Target, a two-component regulator propeller domain-containing protein from Bacteroides (possibly a single domain of it): MNYYSITTFEGLPSNTVSAIKKDASGFIWFGTKVGLCRFDGCEVKTYPLLSEDDIWSIEELDNDTLLLGTVSGLKYFSRKANSTVKLDIPSTIVKSIRKTAESQFLVGTEAGLYLVVP

Starting binder, a nanobody numbered sequentially along its chain: QVQLVESVGGLVQPGDSLRLSCAASGPFFSLYTMAWFRQVPGKEREFVSHITSSGSTKYADSVEGRFTISRDSAKRTVYLQMNTLAPEDTAAYYCAAVGATPLGPEEPRTYASWGQGTLVTVSS

In silico complex, binder last:
């Protein structure tokens, strides 16, 4: 059996990985207990902006924006600007994000379900 | 977080109308669901109405047909038109907001921000 592993030895910020999402450009995004990282097939890039975030879910909104479900709420993350904006919902764990239609997302939180239409 | 300020309520007679407004300050008003709740002393906050960012509305059964919620994006304001008021409508009215569309809008915990409340008294 052949397999490859990506761990803290390869640059993951934590071995606790709760979310994985491949974006349209082919990058693989990992949500970890201590932030977000991106894998291009060779290297892991970390995002210090998000190092305090325990990321449970990731969804791709468009060519620039990821939706990040965190223990303290939902964030929009701009890949080009390397910046976040927190969505104004109750500050609770966002465990799940599901795309339901073009530009429509169901977001599961401890405060209930929300429909997000960017 | 948005800050919410309700208009002054009032004392009215049964059958009267009253319009409440709630001014919102903060970014991204166009993305918010706005709601009204009310509370009688000793009871939990009760859902009255909401209006989503797309303009869809929902009303509690006890007020449907008598109350109308609306919004004005230019003024960053949500309104509650209350017609045919009755003594059972006496309560503190609260404006609430959340930056998404809740699928359980009747639950107070689904809202992120709240106004301080305004008293509406309908004499008996």
């Amino acid at each position: 059996m052949n397999y490859y592993s990506i761990t803290t030895f390869e640059g993951l910020p934590s071995n606790t990985v709760s979310a994985i999402k491949k974006d349209a450009s082919g990058f693989i995004w990992f949500g970890t207990k201590v932030g977000l990282c991106r894998f291009d097939g060779c290297e892991v890039k970390t995002y210090p902006l998000l190092s305090e975030d325990d990321i449970w879910s990731i969804e791709e909104l468009d060519n620039d924006t990821l939706l990040l479900g965190t223990v303290s709420g939902l964030k929009y993350f701009s890949r080009k600007a390397n910046s976040t904006v927190k969505l104004d919902i109750p500050s609770t764990i966002v465990k799940s994000i599901r795309k339901t239609a073009e530009s429509q997302f169901l977001v599961g939180t401890e405060a209930g379900l929300y429909l997000v239409v960017p | 977080q948005v800050q919410l300020v309700e208009s002054v309520g009032g004392l009215v007679q049964p059958g009267d109308s009253l319009r409440l407004s709630c001014a919102a300050s903060g970014p991204f008003f166009s993305l918010y669901t706005m709601a009204w709740f009310r509370q009688v002393p000793g009871k939990e906050r009760e859902f009255v109405s909401h209006i989503t960012s797309s303009g869809s509305t929902k009303y509690a059964d006890s007020v449907e047909g008598r109350f109308t919620i609306s919004r004005d994006s230019a003024k960053r304001t949500v309104y509650l038109q209350m017609n045919t008021l009755a003594p059972e409508d006496t309560a503190a009215y609260y404006c609430a907001a959340v930056g998404a569309t809740p699928l359980g809008p009747e639950e107070p915990r689904t809202y992120a921000s709240w106004g301080q409340g305004t008293l509406v008294t309908v004499s008996s």

The site spans the target's strand from Leu113 to Val116 and neighbouring loops, including Leu87 to Pro90. The binder meets it mainly through its CDR3 loop, with a contribution from CDR1. All structures and changes in binding described here are computed, not measured.

## Variant 1

What does Ala112→Pro do in the binder's CDR3?

Prediction: Binding is much weaker. Alanine rests against the target's Asp88 and Ile89, whereas the proline variant has no reliable pose. Proline's ring may constrain the backbone unfavorably.

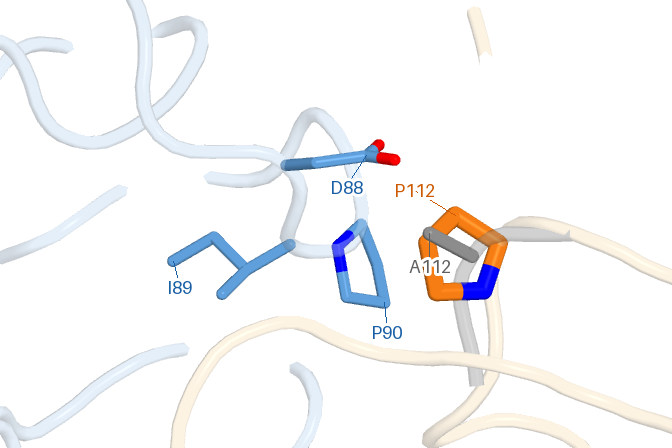
Ala112→Pro overlaid on the earlier pose near target Asp88, Ile89 and Pro90, with the old side chain gray, the new one orange and target residues blue. Each close-up shows one of several predicted models, with close polar atoms joined by dashes; the text follows the consensus of the predictions, so the two can differ.

## Variant 2

How about Ala112→Ile?

Prediction: Computed binding drops sharply, and again the binder cannot be placed with confidence. A branched side chain may be too bulky for the space beside target Asp88 and Ile89.

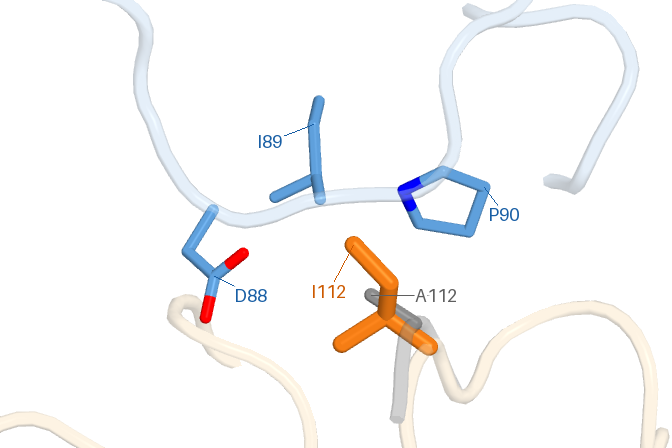
Ala112→Ile near target Asp88, Ile89 and Pro90.

## Variant 3

What follows from Tyr32→Ser in the binder's CDR1?

Prediction: The modelled interaction gets far weaker. Tyrosine lies against target Asp88 and hydrogen-bonds to it. Serine also has a hydroxyl but probably cannot reach, and no dependable pose emerges.

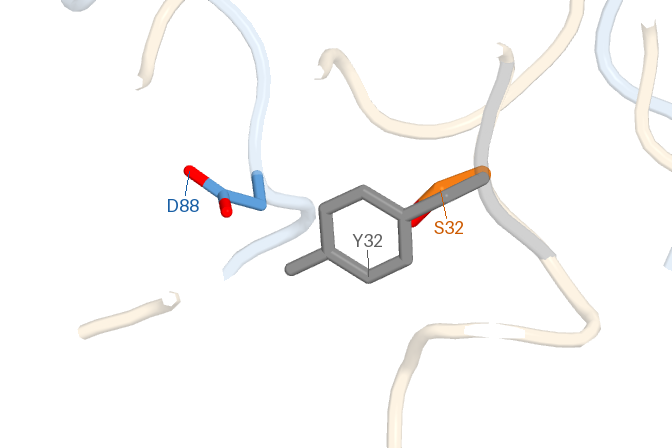
Tyr32→Ser overlaid on the earlier pose, with target Asp88.

## Variant 4

How does Thr110→His fare in the binder's CDR3?

Prediction: It is expected to hurt. Histidine keeps threonine's backbone hydrogen bond to target Tyr114 and adds one to the backbone of target Ala111, but no longer packs against Tyr114.

Elsewhere, binder Leu31 meets target Tyr76 and binder Ser113 bonds to target Asp88, while binder Arg109 loses its bond to the backbone of target Glu110. The losses apparently outweigh the gains.

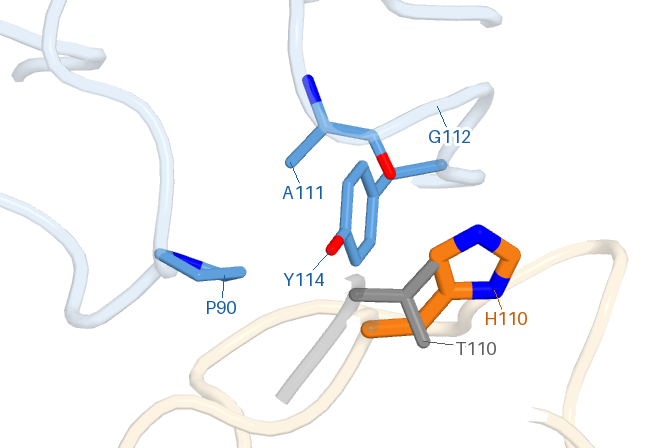
Thr110→His among target Pro90, Ala111, Gly112 and Tyr114.

## Variant 5

What would Tyr32→Gln do?

Prediction: Computed binding falls steeply, leaving the pose uncertain. Glutamine could in principle donate a hydrogen bond to target Asp88, so polarity alone seems unable to replace tyrosine's ring.

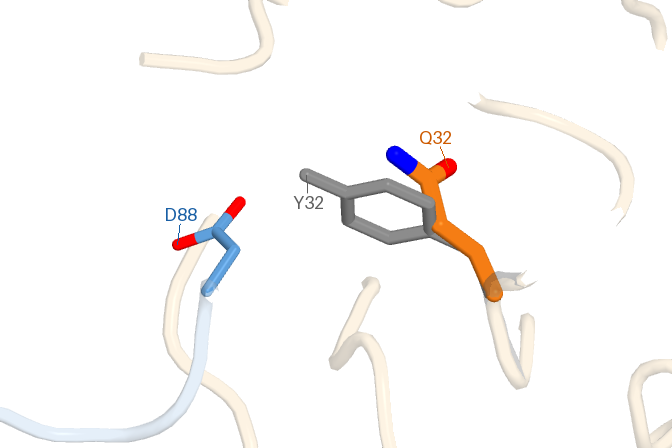
Tyr32→Gln overlaid on the earlier pose, with target Asp88.

## Variant 6

And Tyr32→His?

Prediction: Binding is stronger, and this becomes the running best. Histidine preserves both the packing and the hydrogen bond with target Asp88, although binder Thr101 stops packing against target Leu115. A ring that can hydrogen-bond seems to suit this position, but the contacts do not explain histidine's advantage over tyrosine.

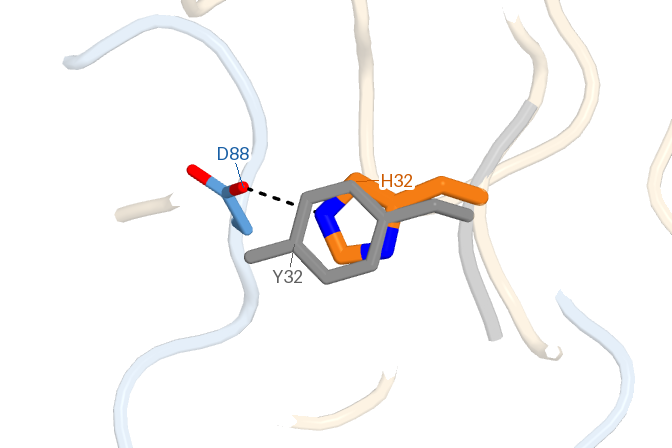
Tyr32→His beside target Asp88.

## Variant 7

With His32 carried forward, what does Val98→Ile do in the binder's CDR3?

Prediction: The modelled interaction weakens greatly. Valine nestles against target Ile89 and Tyr114. Isoleucine is only one carbon larger, yet yields no trustworthy pose, suggesting a tight fit.

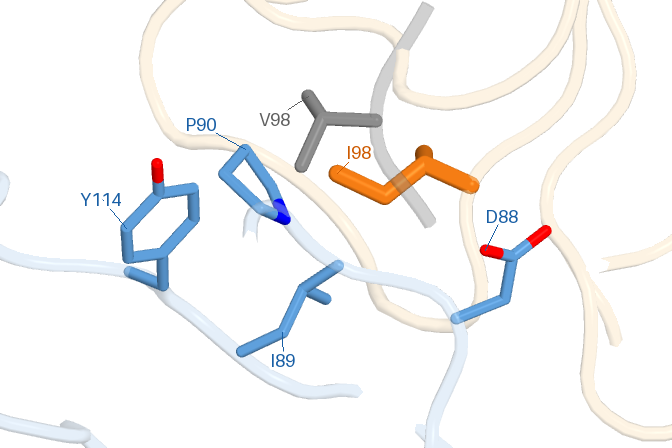
Val98→Ile near target Asp88, Ile89, Pro90 and Tyr114.

## Variant 8

What comes of Leu103→Ser, further along CDR3?

Prediction: Binding is far weaker. Leucine packs against target Leu113, and their backbones hydrogen-bond. With serine the binder's placement is unclear, perhaps because that pairing needs hydrophobic support.

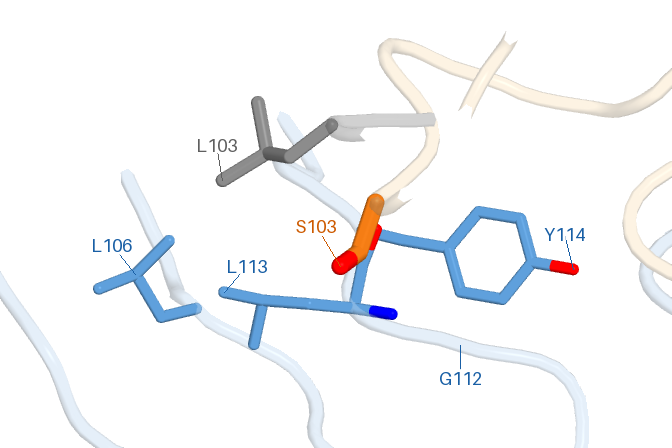
Leu103→Ser overlaid on the earlier pose, with target Leu106, Gly112, Leu113 and Tyr114.

## Variant 9

How does the binder respond to Tyr111→Met in CDR3?

Prediction: Computed binding goes down a long way, with no convincing pose. Tyrosine only grazes target Pro90, so direct contact explains little. It may instead support the loop's shape.

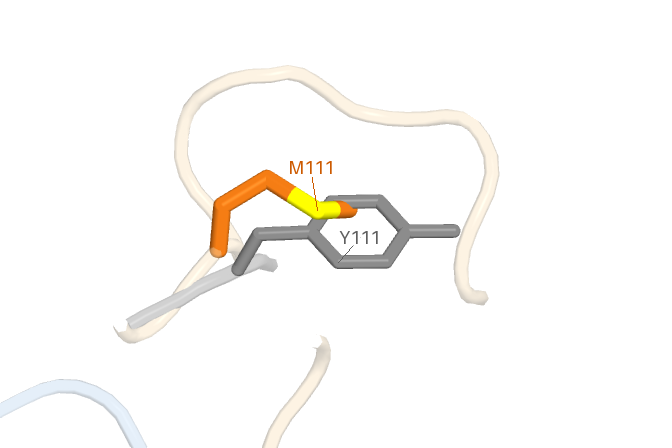
Tyr111→Met overlaid on the earlier pose, with no target residue close enough to draw.

## Variant 10

What about Val98→Met?

Prediction: This is expected to hurt badly. Methionine is flexible but longer than valine, and the model cannot settle on a pose. As with isoleucine, room beside target Ile89 and Tyr114 may be lacking.

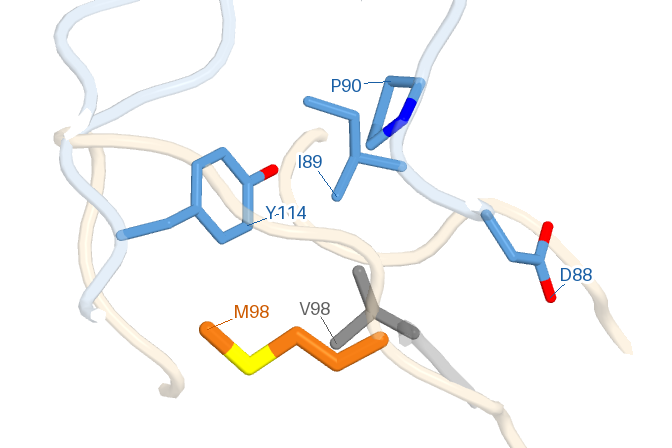
Val98→Met overlaid on the earlier pose, with target Asp88, Ile89, Pro90 and Tyr114.

## Variant 11

What does Ala112→Pro do now that the binder carries His32?

Prediction: Binding is weaker than for the running best. This time a pose holds, and proline touches target Asp88, Ile89 and Pro90, just as alanine now does. These contacts leave the decline unexplained, though backbone strain is plausible.

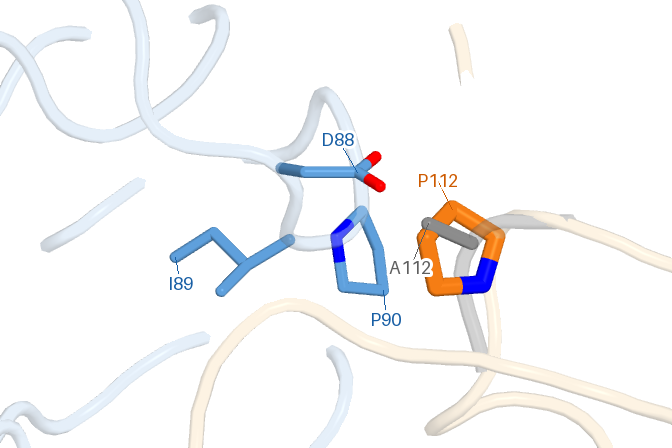
Ala112→Pro against target Asp88, Ile89 and Pro90.

## Variant 12

What happens with Gly99→His in the binder's CDR3?

Prediction: The modelled interaction gets much weaker. Histidine retains glycine's backbone pairing with target Asp88 and adds packing on target Leu87 and Asp88, while binder Gln1 also reaches Asp88. The added contacts do not account for the drop; the rigid ring may fit awkwardly.

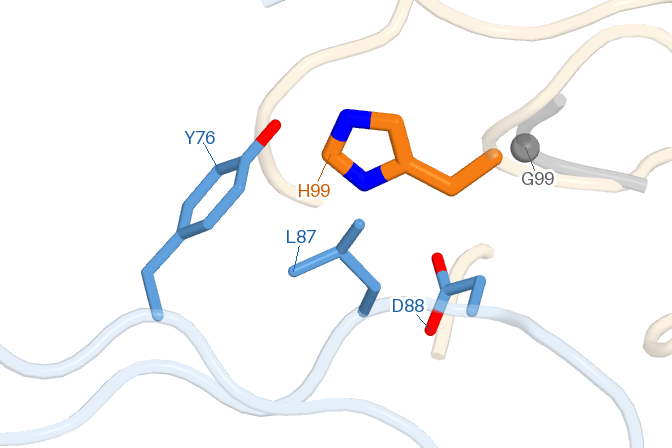
Gly99→His near target Tyr76, Leu87 and Asp88.

## Variant 13

How does Tyr111→Asn turn out in the binder?

Prediction: Computed binding declines severely, and the pose is unresolved. Since tyrosine scarcely meets target Pro90, this result, like methionine's, suggests that the aromatic ring matters within the binder.

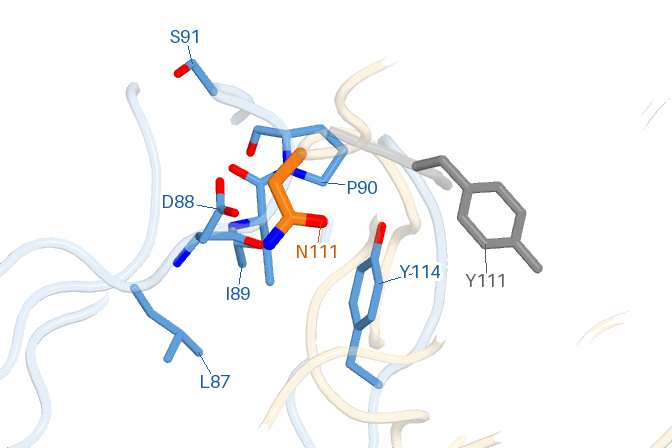
Tyr111→Asn overlaid on the earlier pose, with target Leu87 through Ser91 and Tyr114.

## Variant 14

What is the effect of Thr101→Ile in the binder's CDR3?

Prediction: Computed binding goes up, giving a new running best. Isoleucine keeps the backbone pairing with target Leu115 and restores the packing lost when His32 arrived. Branched like threonine but wholly nonpolar, it probably suits a leucine neighbour better.

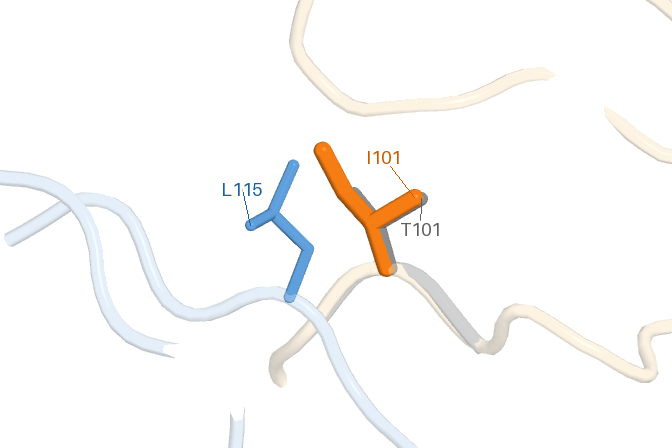
Thr101→Ile beside target Leu115.

## Variant 15

With His32 and Ile101 in place, what does Gly99→Lys do?

Prediction: Binding is much weaker. Lysine keeps the backbone pairing and packs on target Asp88, but forms no salt bridge despite its opposite charge. Binder His32 stops packing on Asp88, which may contribute.

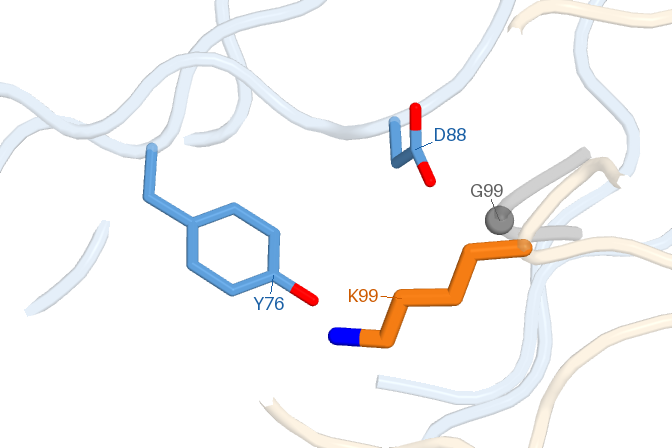
Gly99→Lys near target Tyr76 and Asp88.

## Variant 16

And Gly99→Gln?

Prediction: The modelled interaction gets stronger, and the edit joins the running best. Glutamine retains the backbone pairing, packs on target Leu87 and Asp88, and adds a side-chain hydrogen bond to Asp88's backbone. The binder's Val2 backbone and Ser113 also gain bonds to Asp88. Neither histidine nor lysine makes these new bonds, which may explain the difference.

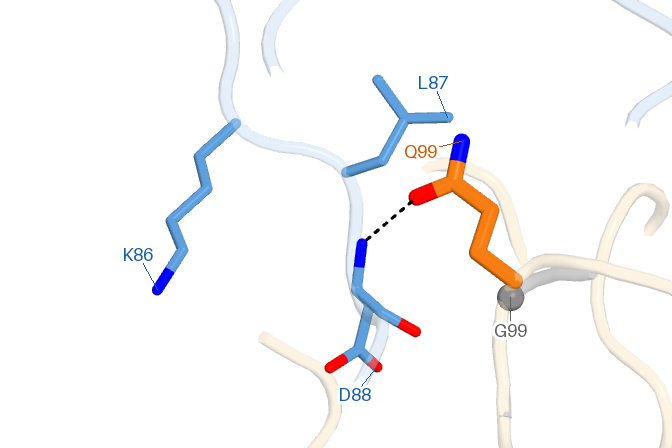
Gly99→Gln beside target Lys86, Leu87 and Asp88.

## Variant 17

What does Ile101→Trp do to this binder?

Prediction: It is expected to hurt. Tryptophan keeps isoleucine's backbone pairing and packing with target Leu115 and also reaches target Val117. The wider contact does not explain the loss, but the large ring may fit less comfortably.

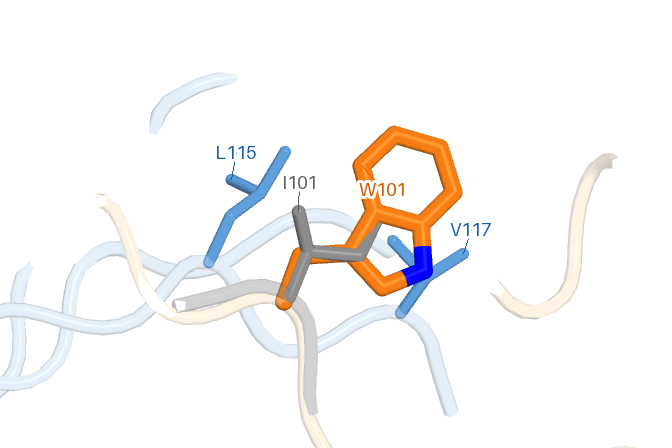
Ile101→Trp against target Leu115 and Val117.

## What this target wants

The best design overall is variant 16, carrying Tyr32→His + Gly99→Gln + Thr101→Ile. Its modelled interface is confident, and its predicted binding is much stronger than the starting binder's.

Final sequence: QVQLVESVGGLVQPGDSLRLSCAASGPFFSLHTMAWFRQVPGKEREFVSHITSSGSTKYADSVEGRFTISRDSAKRTVYLQMNTLAPEDTAAYYCAAVQAIPLGPEEPRTYASWGQGTLVTVSS

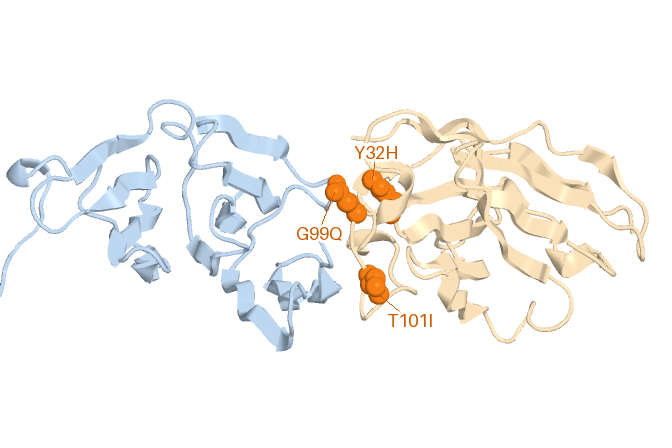
The final complex, with the target pale blue, the binder pale orange and the side chains that differ from the start as orange spheres.

The predictions favor surrounding target Asp88 with hydrogen-bonding partners: a polar ring at binder position 32, best histidine, and glutamine at 99. Along the target's strand they favor backbone pairing backed by moderately sized hydrophobic side chains, with binder Ile101 on target Leu115 and binder Leu103 on target Leu113.

Near target Ile89 and Tyr114, they favor keeping the binder's compact Val98, Thr110 and Ala112. They also favor retaining binder Tyr111, despite its minimal contact.

In the binder, the predictions argue against enlarging 98 or 112, removing the ring at 32 or 111, and placing histidine or lysine at 99, tryptophan at 101, serine at 103 or histidine at 110. Extra contacts alone do not ensure stronger predicted binding.